The target is an acetyltransferase of the isoleucine patch superfamily, from the Microgenomates group.

Target sequence: MYKFPWLSINENAFVGKIKVKQGRTTFINWGCYISDYVEIGEGVLFGPNSIVHTSSHQTVKGEFIKDQKIIYKKVIIGDDVWIGAGAIILGGNVIKSGAVIGAGSVLTEDHVVGENEIWAGNPCKFLKMRE

The binder is a 125-residue nanobody, which starts as: QVQLVESGGGSVQAGGSLRLSCVASGDILRILMMGWFRQAPGKEREGVAALNTFYDTTYYADSVKGRFTVSLDNAKNTVYLQMNSLKPEDTALYYCAAIKGAVDEPLSPEQYKYWGQGTQVTVSA

Predicted complex (target, then binder):
Amino acid sequence: MYKFPWLSINENAFVGKIKVKQGRTTFINWGCYISDYVEIGEGVLFGPNSIVHTSSHQTVKGEFIKDQKIIYKKVIIGDDVWIGAGAIILGGNVIKSGAVIGAGSVLTEDHVVGENEIWAGNPCKFLKMRE
Amino acid sequence: QVQLVESGGGSVQAGGSLRLSCVASGDILRILMMGWFRQAPGKEREGVAALNTFYDTTYYADSVKGRFTVSLDNAKNTVYLQMNSLKPEDTALYYCAAIKGAVDEPLSPEQYKYWGQGTQVTVSA
């Protein structure tokens, strides 16, 4: 279990080799799965059962996917970000400070969620600004 | 798009030192691996040194271990290759390369997507 003043991890969470900014406590709730290659700011909230999954297989036609290479893409999460319960964040995403990802959303690879933006849905898309 | 620009190549006598620099620009936040590669006349391009930018893990070809050091200055977005105790067989065109994905063979040139133009290193006997 990985615990410091700036990082609180609930039971039944899996947390890979991540980087977390020292500061206001980041909370990783029950049932979360946080992969390797995740950089996280301060004061970040991960809702229950949310997922940051930085790896994927290549899917070239004509070969079994399980035999194809695994590629990891970094995820960057700023300060004061809220990842909603059951949300899925795929690799290559930059989620800037103050952003919110709605519960149950799927943020597909290689997007930038802007500062104080609220995104939701599957696929996850810009909804509105924080007010 | 990632742009890489090498500098610091030149001619030295055997036993000498050179430091190569590679400045990265563009979409650099997503870069996970950076490496140095070289190609001598009549030979295939080979990996020299690489660095995982997230975990700061370094990788070296056996032929350069103990003599070369790869390092990163995040503030300047610059990766360096410090080359000490240079030998004539180190003579080559040296390339900087980068990728956004981390892969299992960090010294394999085919793993890298973004490439610099190269800088020549010539080591006299």

The site spans strands and loops. It offers two tyrosines, Y37 and Y72, the lysines K17, K19, K69, K73 and K74, and nonpolar side chains including V38, I71 and V94. Numbering is sequential along each chain and follows no antibody scheme. All structures and outcomes here are computed predictions, not laboratory measurements.

In the starting binder's CDR1, the backbone of L29 hydrogen-bonds to target K74, R30 bonds to the target backbone at G92 and H111, and L32 rests against target Y37, K73 and K74. In CDR2, N52, F54 and Y55 gather around target Y37. In CDR3, A102 also touches Y37 and pairs its backbone with that of target Y72. Each candidate makes a few swaps in the incumbent, the best binder so far.

What happens with A102->N/Q111->N, which places two asparagines in CDR3?

Result: The candidate ranks higher and becomes the incumbent. N102 keeps alanine's contacts while adding a hydrogen bond to target Y37 and packing against Y72. N111 hydrogen-bonds to target K69, which glutamine only grazed. Both short amides seem to suit their polar partners, though neither can take the credit alone.

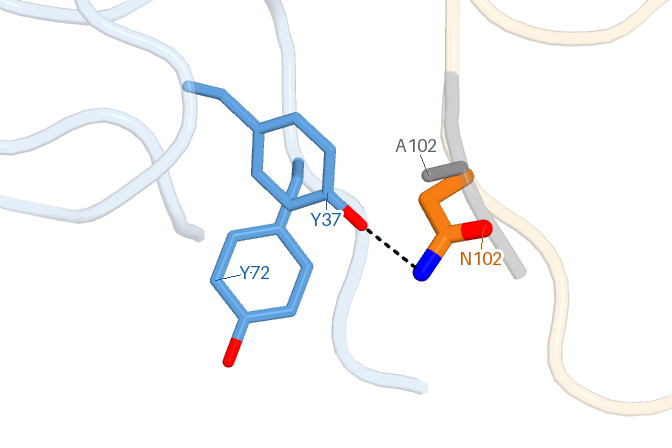
The A102->N swap beside target Y37 and Y72, with the old side chain gray, the new one orange and target residues blue. These views use one predicted model apiece and draw its polar contacts as dashes; the discussion ignores those that don't recur across predictions.

How does N52->Q/Y55->H fare, with a longer amide and a smaller ring in CDR2?

Result: It ranks far lower. In the incumbent, N52 hydrogen-bonds to target Y37, while Y55 lies against target K17 and Y37 and bonds to the backbone of both. The candidate has no reliable predicted placement, so the idea that these bonds need the original side-chain lengths is only an inference.

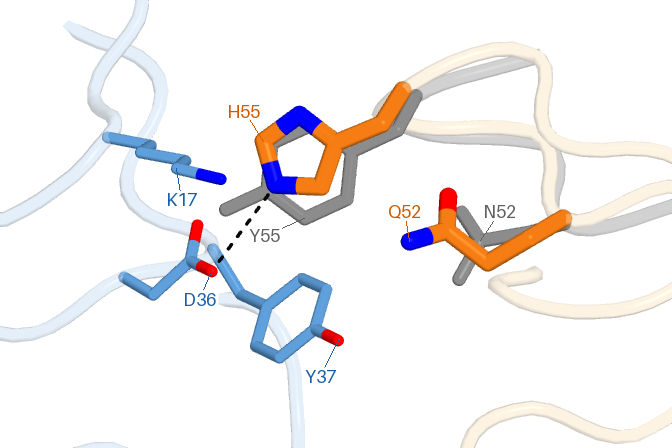
N52->Q/Y55->H with target K17, D36 and Y37.

What about L29->M/F54->M/N102->D, one swap in each binding loop?

Result: This one ranks lower. M29 gains contact with target I76, and M54 trades phenylalanine's contact with target K74 for E39. D102 retains the backbone pairing with target Y72 but loses the bond to Y37 and the packing against both tyrosines. Binder R30 also loses its bond to target H111. The losses plausibly outweigh the new contacts.

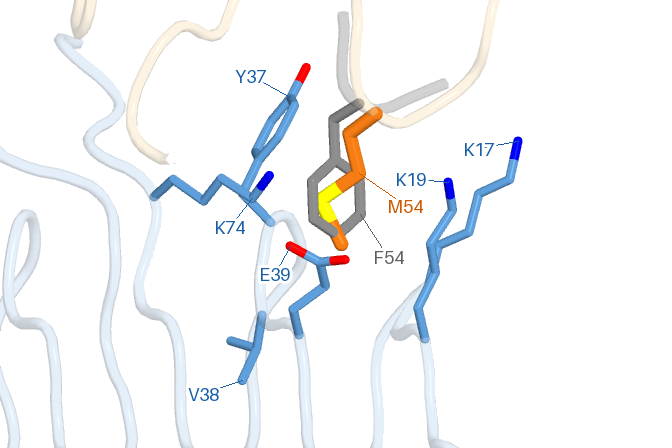
F54->M among target K17, K19, Y37, V38, E39 and K74.

Where does L32->T/N52->G/F54->N land, with smaller residues in CDR1 and CDR2?

Result: It ranks far lower, and its position on the target is uncertain. The swaps remove a leucine that touches target Y37, Y72 and K74, an amide that bonds to Y37, and a ring that sits among K19, Y37, V38 and K74. Stripping so much from around one tyrosine probably leaves too little to hold it.

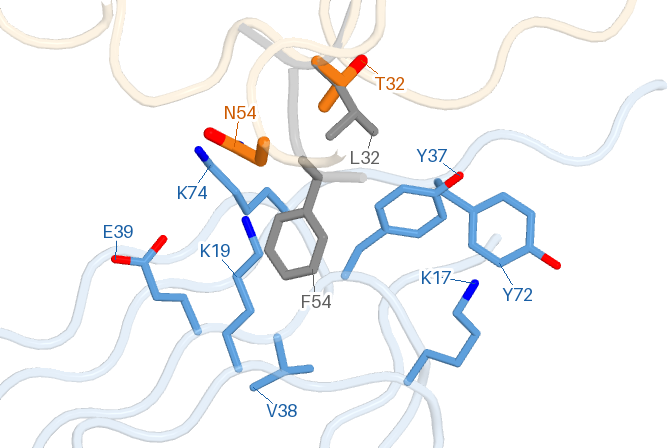
L32->T/F54->N laid onto the earlier design's pose, with target K17, K19, Y37, V38, E39, Y72 and K74.

What if the neighboring CDR2 rings both change, as in F54->W/Y55->H?

Result: The ranking is far lower, with no dependable pose to inspect. Tryptophan is bulkier than the phenylalanine beside target K19 and V38, and histidine may be too short to reach the target backbone as tyrosine does. Keeping both positions aromatic is evidently not enough.

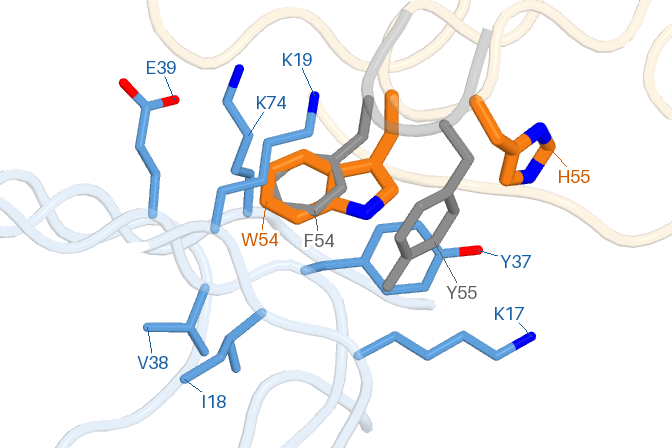
F54->W/Y55->H with target K17, I18, K19, Y37, V38, E39 and K74.

How do larger side chains in CDR1 and CDR2 perform in L29->Y/Y55->W?

Result: The candidate ranks far lower. Y29 keeps the backbone bond to target K74 and adds packing against I76 and V94. W55 still lies against target K17 and Y37 and hydrogen-bonds to Y37, but tyrosine's bonds to their backbone are gone. This suggests that extra contact surface does not replace well-placed hydrogen bonds.

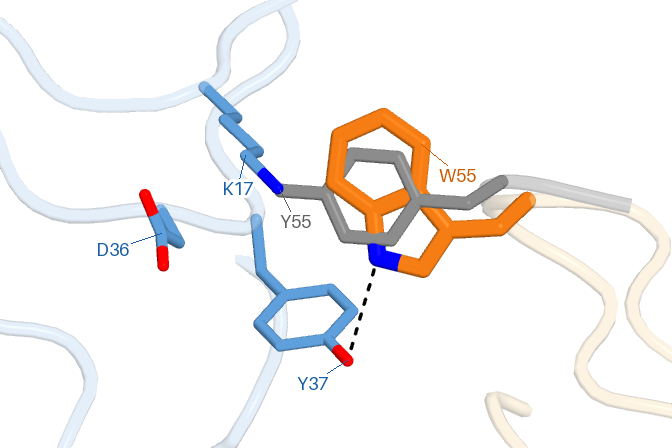
Y55->W beside target K17, D36 and Y37.

And what of L32->I/Y55->W, pairing that tryptophan with a leucine isomer in CDR1?

Result: This too ranks far lower. I32 keeps target Y37 and K74 but exchanges Y72 for K73. W55 reaches target D36, yet again lacks the bonds to the backbone of K17 and Y37. That repeated loss is a likely cause, although isoleucine may carry its own cost.

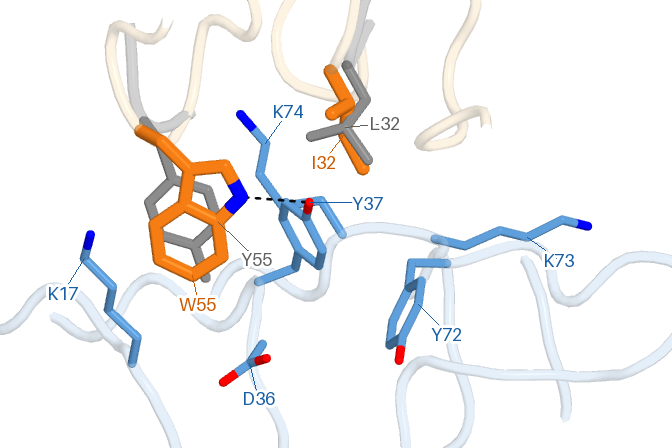
L32->I/Y55->W with target K17, D36, Y37, Y72, K73 and K74.

What comes of L29->H/N52->G/Y55->S, which adds a ring to CDR1 and trims CDR2?

Result: It ranks far lower and cannot be placed with confidence. Glycine has no side chain to make the bond from binder N52 to target Y37. Serine has a hydroxyl, as tyrosine does, but holds it much closer to the main chain, probably out of reach of the target backbone.

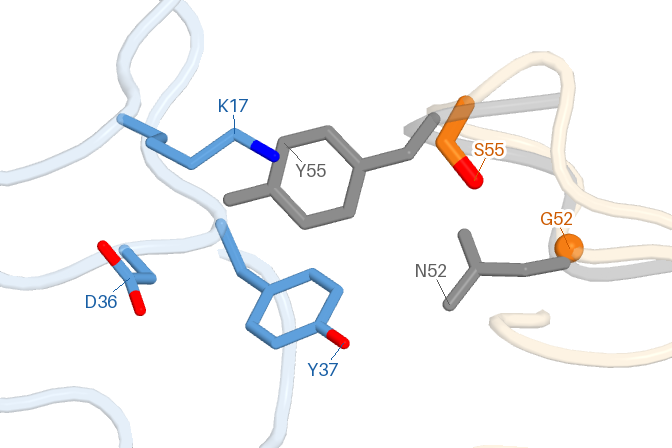
N52->G/Y55->S overlaid on the earlier design's pose, with target K17, D36 and Y37.

How does L29->Y/F54->Y/Y55->F compare, putting tyrosine in CDR1 and moving a CDR2 hydroxyl to the adjacent ring?

Result: Far lower is where it ranks, with no trustworthy pose. F55 lacks the hydroxyl that presumably bonds to the target backbone at K17 and Y37, while Y54 brings a polar group to a ring used for packing. Either could matter, as could the bulk of Y29.

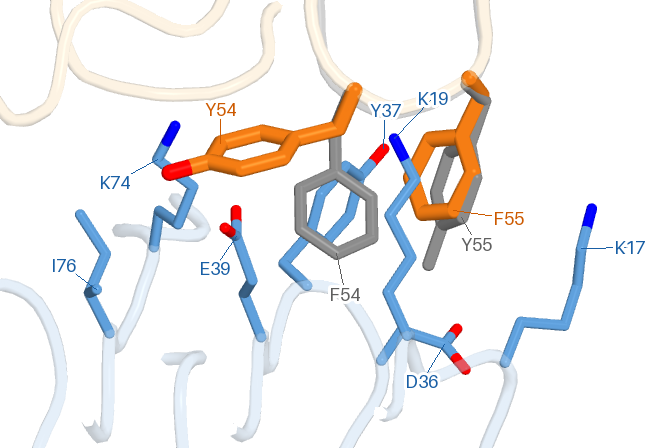
F54->Y/Y55->F laid onto the earlier design's pose, with target K17, K19, D36, Y37, E39, K74 and I76.

What happens when only CDR1 changes, through L29->F/I31->L?

Result: The pair ranks far lower, and the predicted placement is unreliable. In the incumbent, L29 bonds to target K74 through its backbone, and I31 only brushes that lysine. These contacts do not explain so large a drop; a change in loop shape is one possibility.

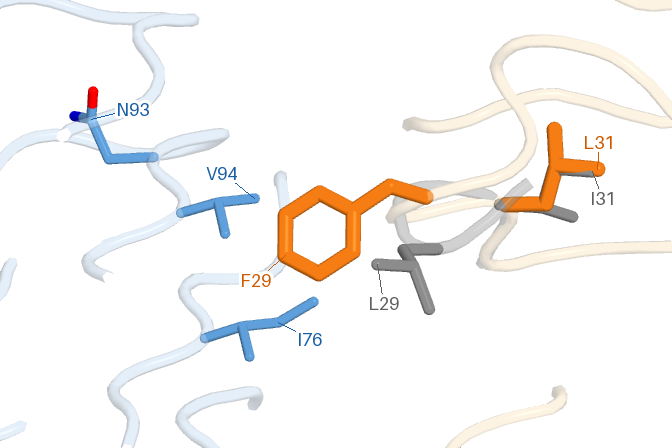
L29->F/I31->L overlaid on the earlier design's pose, with target I76, N93 and V94.

Where does Y55->Q/G101->I stand, with an amide in CDR2 and a branched side chain in CDR3?

Result: It ranks lower. I101 settles against target I71 and K73, where glycine offered almost nothing. Q55 touches and bonds to target Y37, but gives up K17 and the bonds to the target backbone. Binder N111 also loses its bond to target K69, so the added packing appears insufficient to compensate.

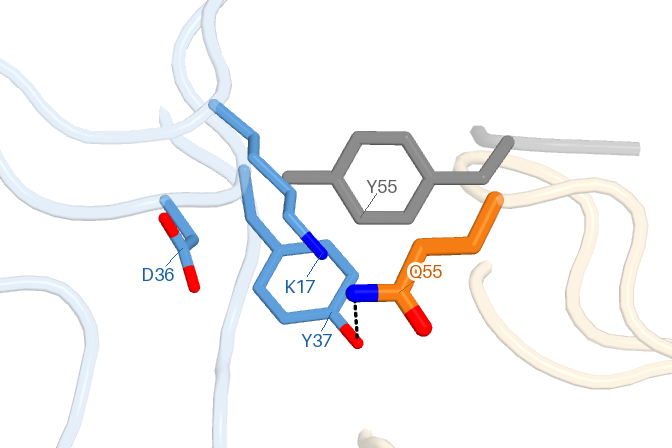
Y55->Q beside target K17, D36 and Y37.

What does Y55->L/N102->R do, with leucine in CDR2 and a positive charge in CDR3?

Result: The candidate ranks lower. R102 reproduces asparagine's contacts with target Y37 and Y72, and binder F54 gains target I18. L55 preserves the packing against target K17 and Y37, but its side chain cannot hydrogen-bond. Those missing bonds are the simplest explanation, though arginine may also be unwelcome at a lysine-rich site.

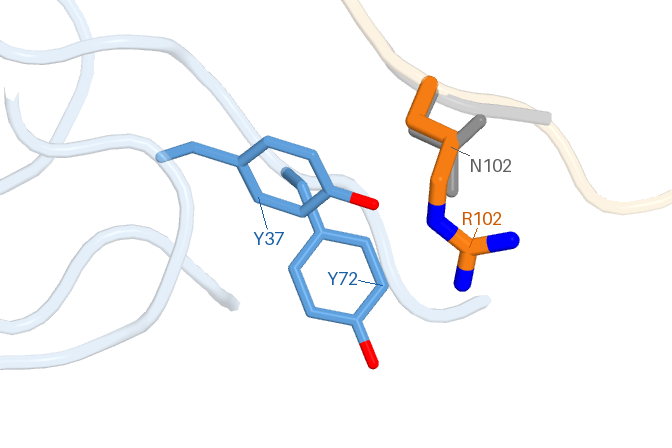
N102->R with target Y37 and Y72.

How about L29->D/K100->H/N102->H, giving CDR1 an acid and CDR3 two histidines?

Result: It ranks higher, and all three swaps carry forward. D29 keeps the backbone bond to target K74, and H100, like the lysine before it, only skims the target. H102 retains the packing against both target tyrosines and the backbone pairing with Y72, but loses the bond to Y37. Elsewhere, binder V103 gains target I71, while R30 loses its bond to target H111. The contacts alone give no clear reason for the gain. Adding an acid and removing a lysine may better match the site's positive charge.

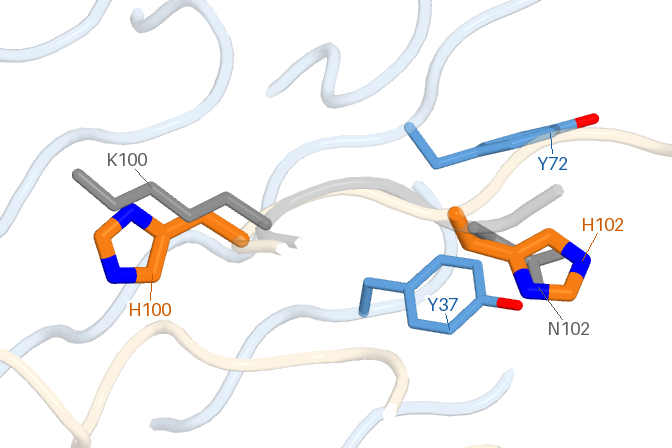
K100->H/N102->H with target Y37 and Y72.

What follows from F54->W/Y55->T/G101->Q, in CDR2 and CDR3 of this new incumbent?

Result: The combination ranks lower. Q101 reaches target I71 and K73, and W54 spreads onto target I18 and E39 but loses its backbone bond to K19. T55 scarcely meets target Y37. Binder N52 also loses its bond to Y37, and binder L32 its packing against K73 and K74, suggesting that the disturbance extends beyond the swapped residues.

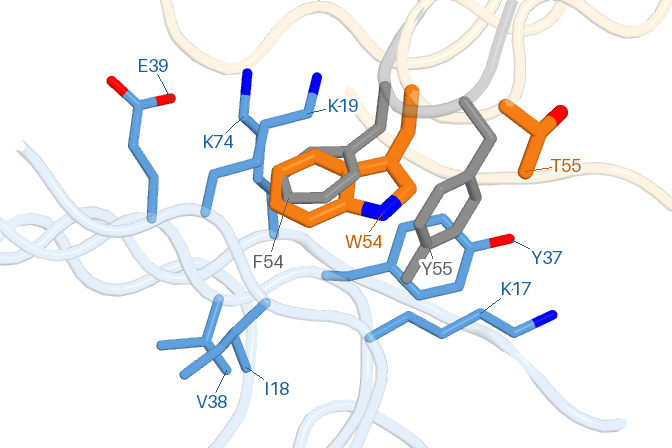
F54->W/Y55->T among target K17, I18, K19, Y37, V38, E39 and K74.

How do two acids in CDR3 fare, in I99->D/G101->E?

Result: This candidate ranks higher and takes over as the incumbent. Glycine only grazed target Y72, whereas E101 lies against I71 and K73. Position 99 makes no lasting target contact before or after. Isoleucine and glutamine at 101 made the same contacts in candidates that ranked lower, but those also replaced Y55. Packing, negative charge or both may be helping here.

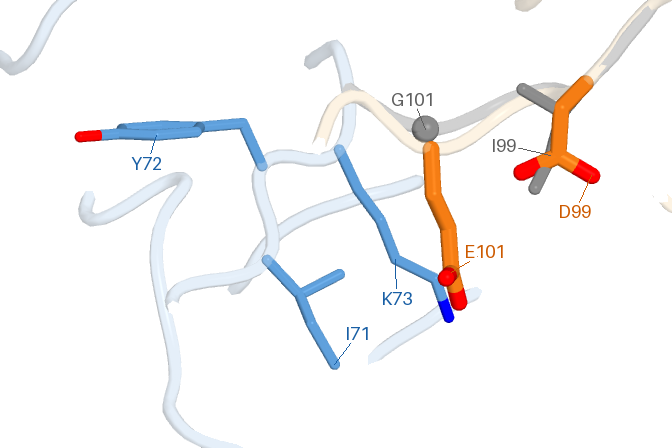
I99->D/G101->E with target I71, Y72 and K73.

What about R30->D/L32->I, which reverses a charge and moves a branch in CDR1?

Result: It ranks far lower. R30 bonds to the backbone of target G92 and rests against G92 and V94, whereas the shorter D30 loses all of this and merely brushes K74 and I76. I32 again gives up target Y72. Arginine's reach may be worth more than another acid, though the two swaps cannot be separated.

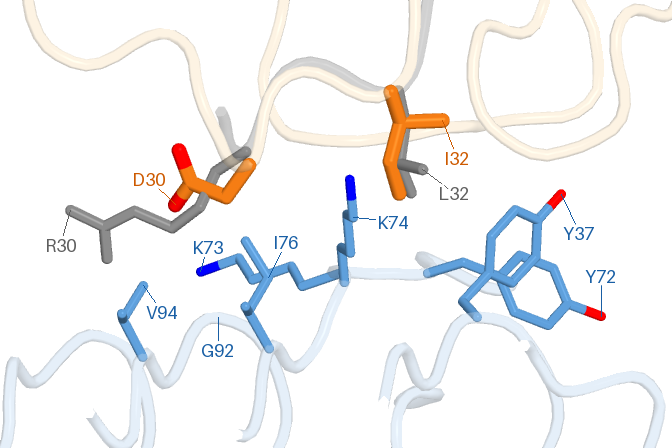
R30->D/L32->I with target Y37, Y72, K73, K74, I76, G92 and V94.

The best design overall carries L29->D/I99->D/K100->H/G101->E/A102->H/Q111->N. It ranks far higher than the start, and its interface is predicted with confidence.

Final sequence: QVQLVESGGGSVQAGGSLRLSCVASGDIDRILMMGWFRQAPGKEREGVAALNTFYDTTYYADSVKGRFTVSLDNAKNTVYLQMNSLKPEDTALYYCAADHEHVDEPLSPENYKYWGQGTQVTVSA

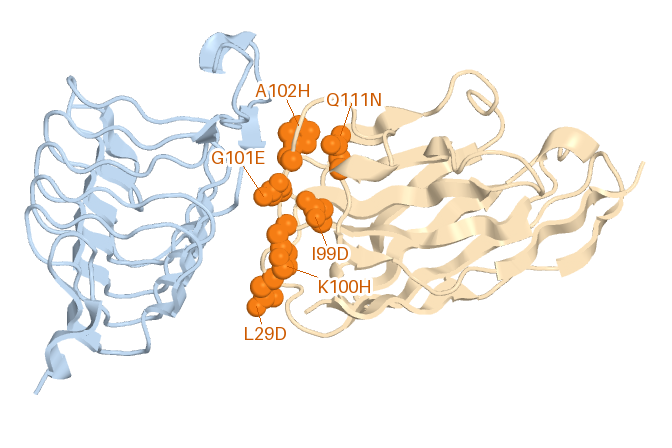
The whole final complex, with the target pale blue, the binder pale orange and side chains that differ from the start as orange spheres.

The predictions favor a binder that keeps its hold around target Y37. That means tyrosine at 55 to bond to the target backbone, phenylalanine at 54 to pack among K19, Y37, V38 and K74, a short amide at 52, and leucine at 32 to span both target tyrosines. Arginine at 30 extends the interface to target G92 and V94. Every candidate that changes one of these ranks lower, though none changes it alone.

In CDR3, the predictions favor glutamate at 101 against target I71 and K73, histidine or asparagine at 102 against Y72, valine at 103 beside I71, and asparagine at 111 bonding to K69. A more negative binder appears to suit this lysine-rich site when the acids sit at positions such as 29, 99 and 101, where they displace no steady side-chain contact. The swaps to avoid, on this evidence, are acids at 30 or 102, rings at 29, and above all those that surrender the bonds from Y55 to the target backbone.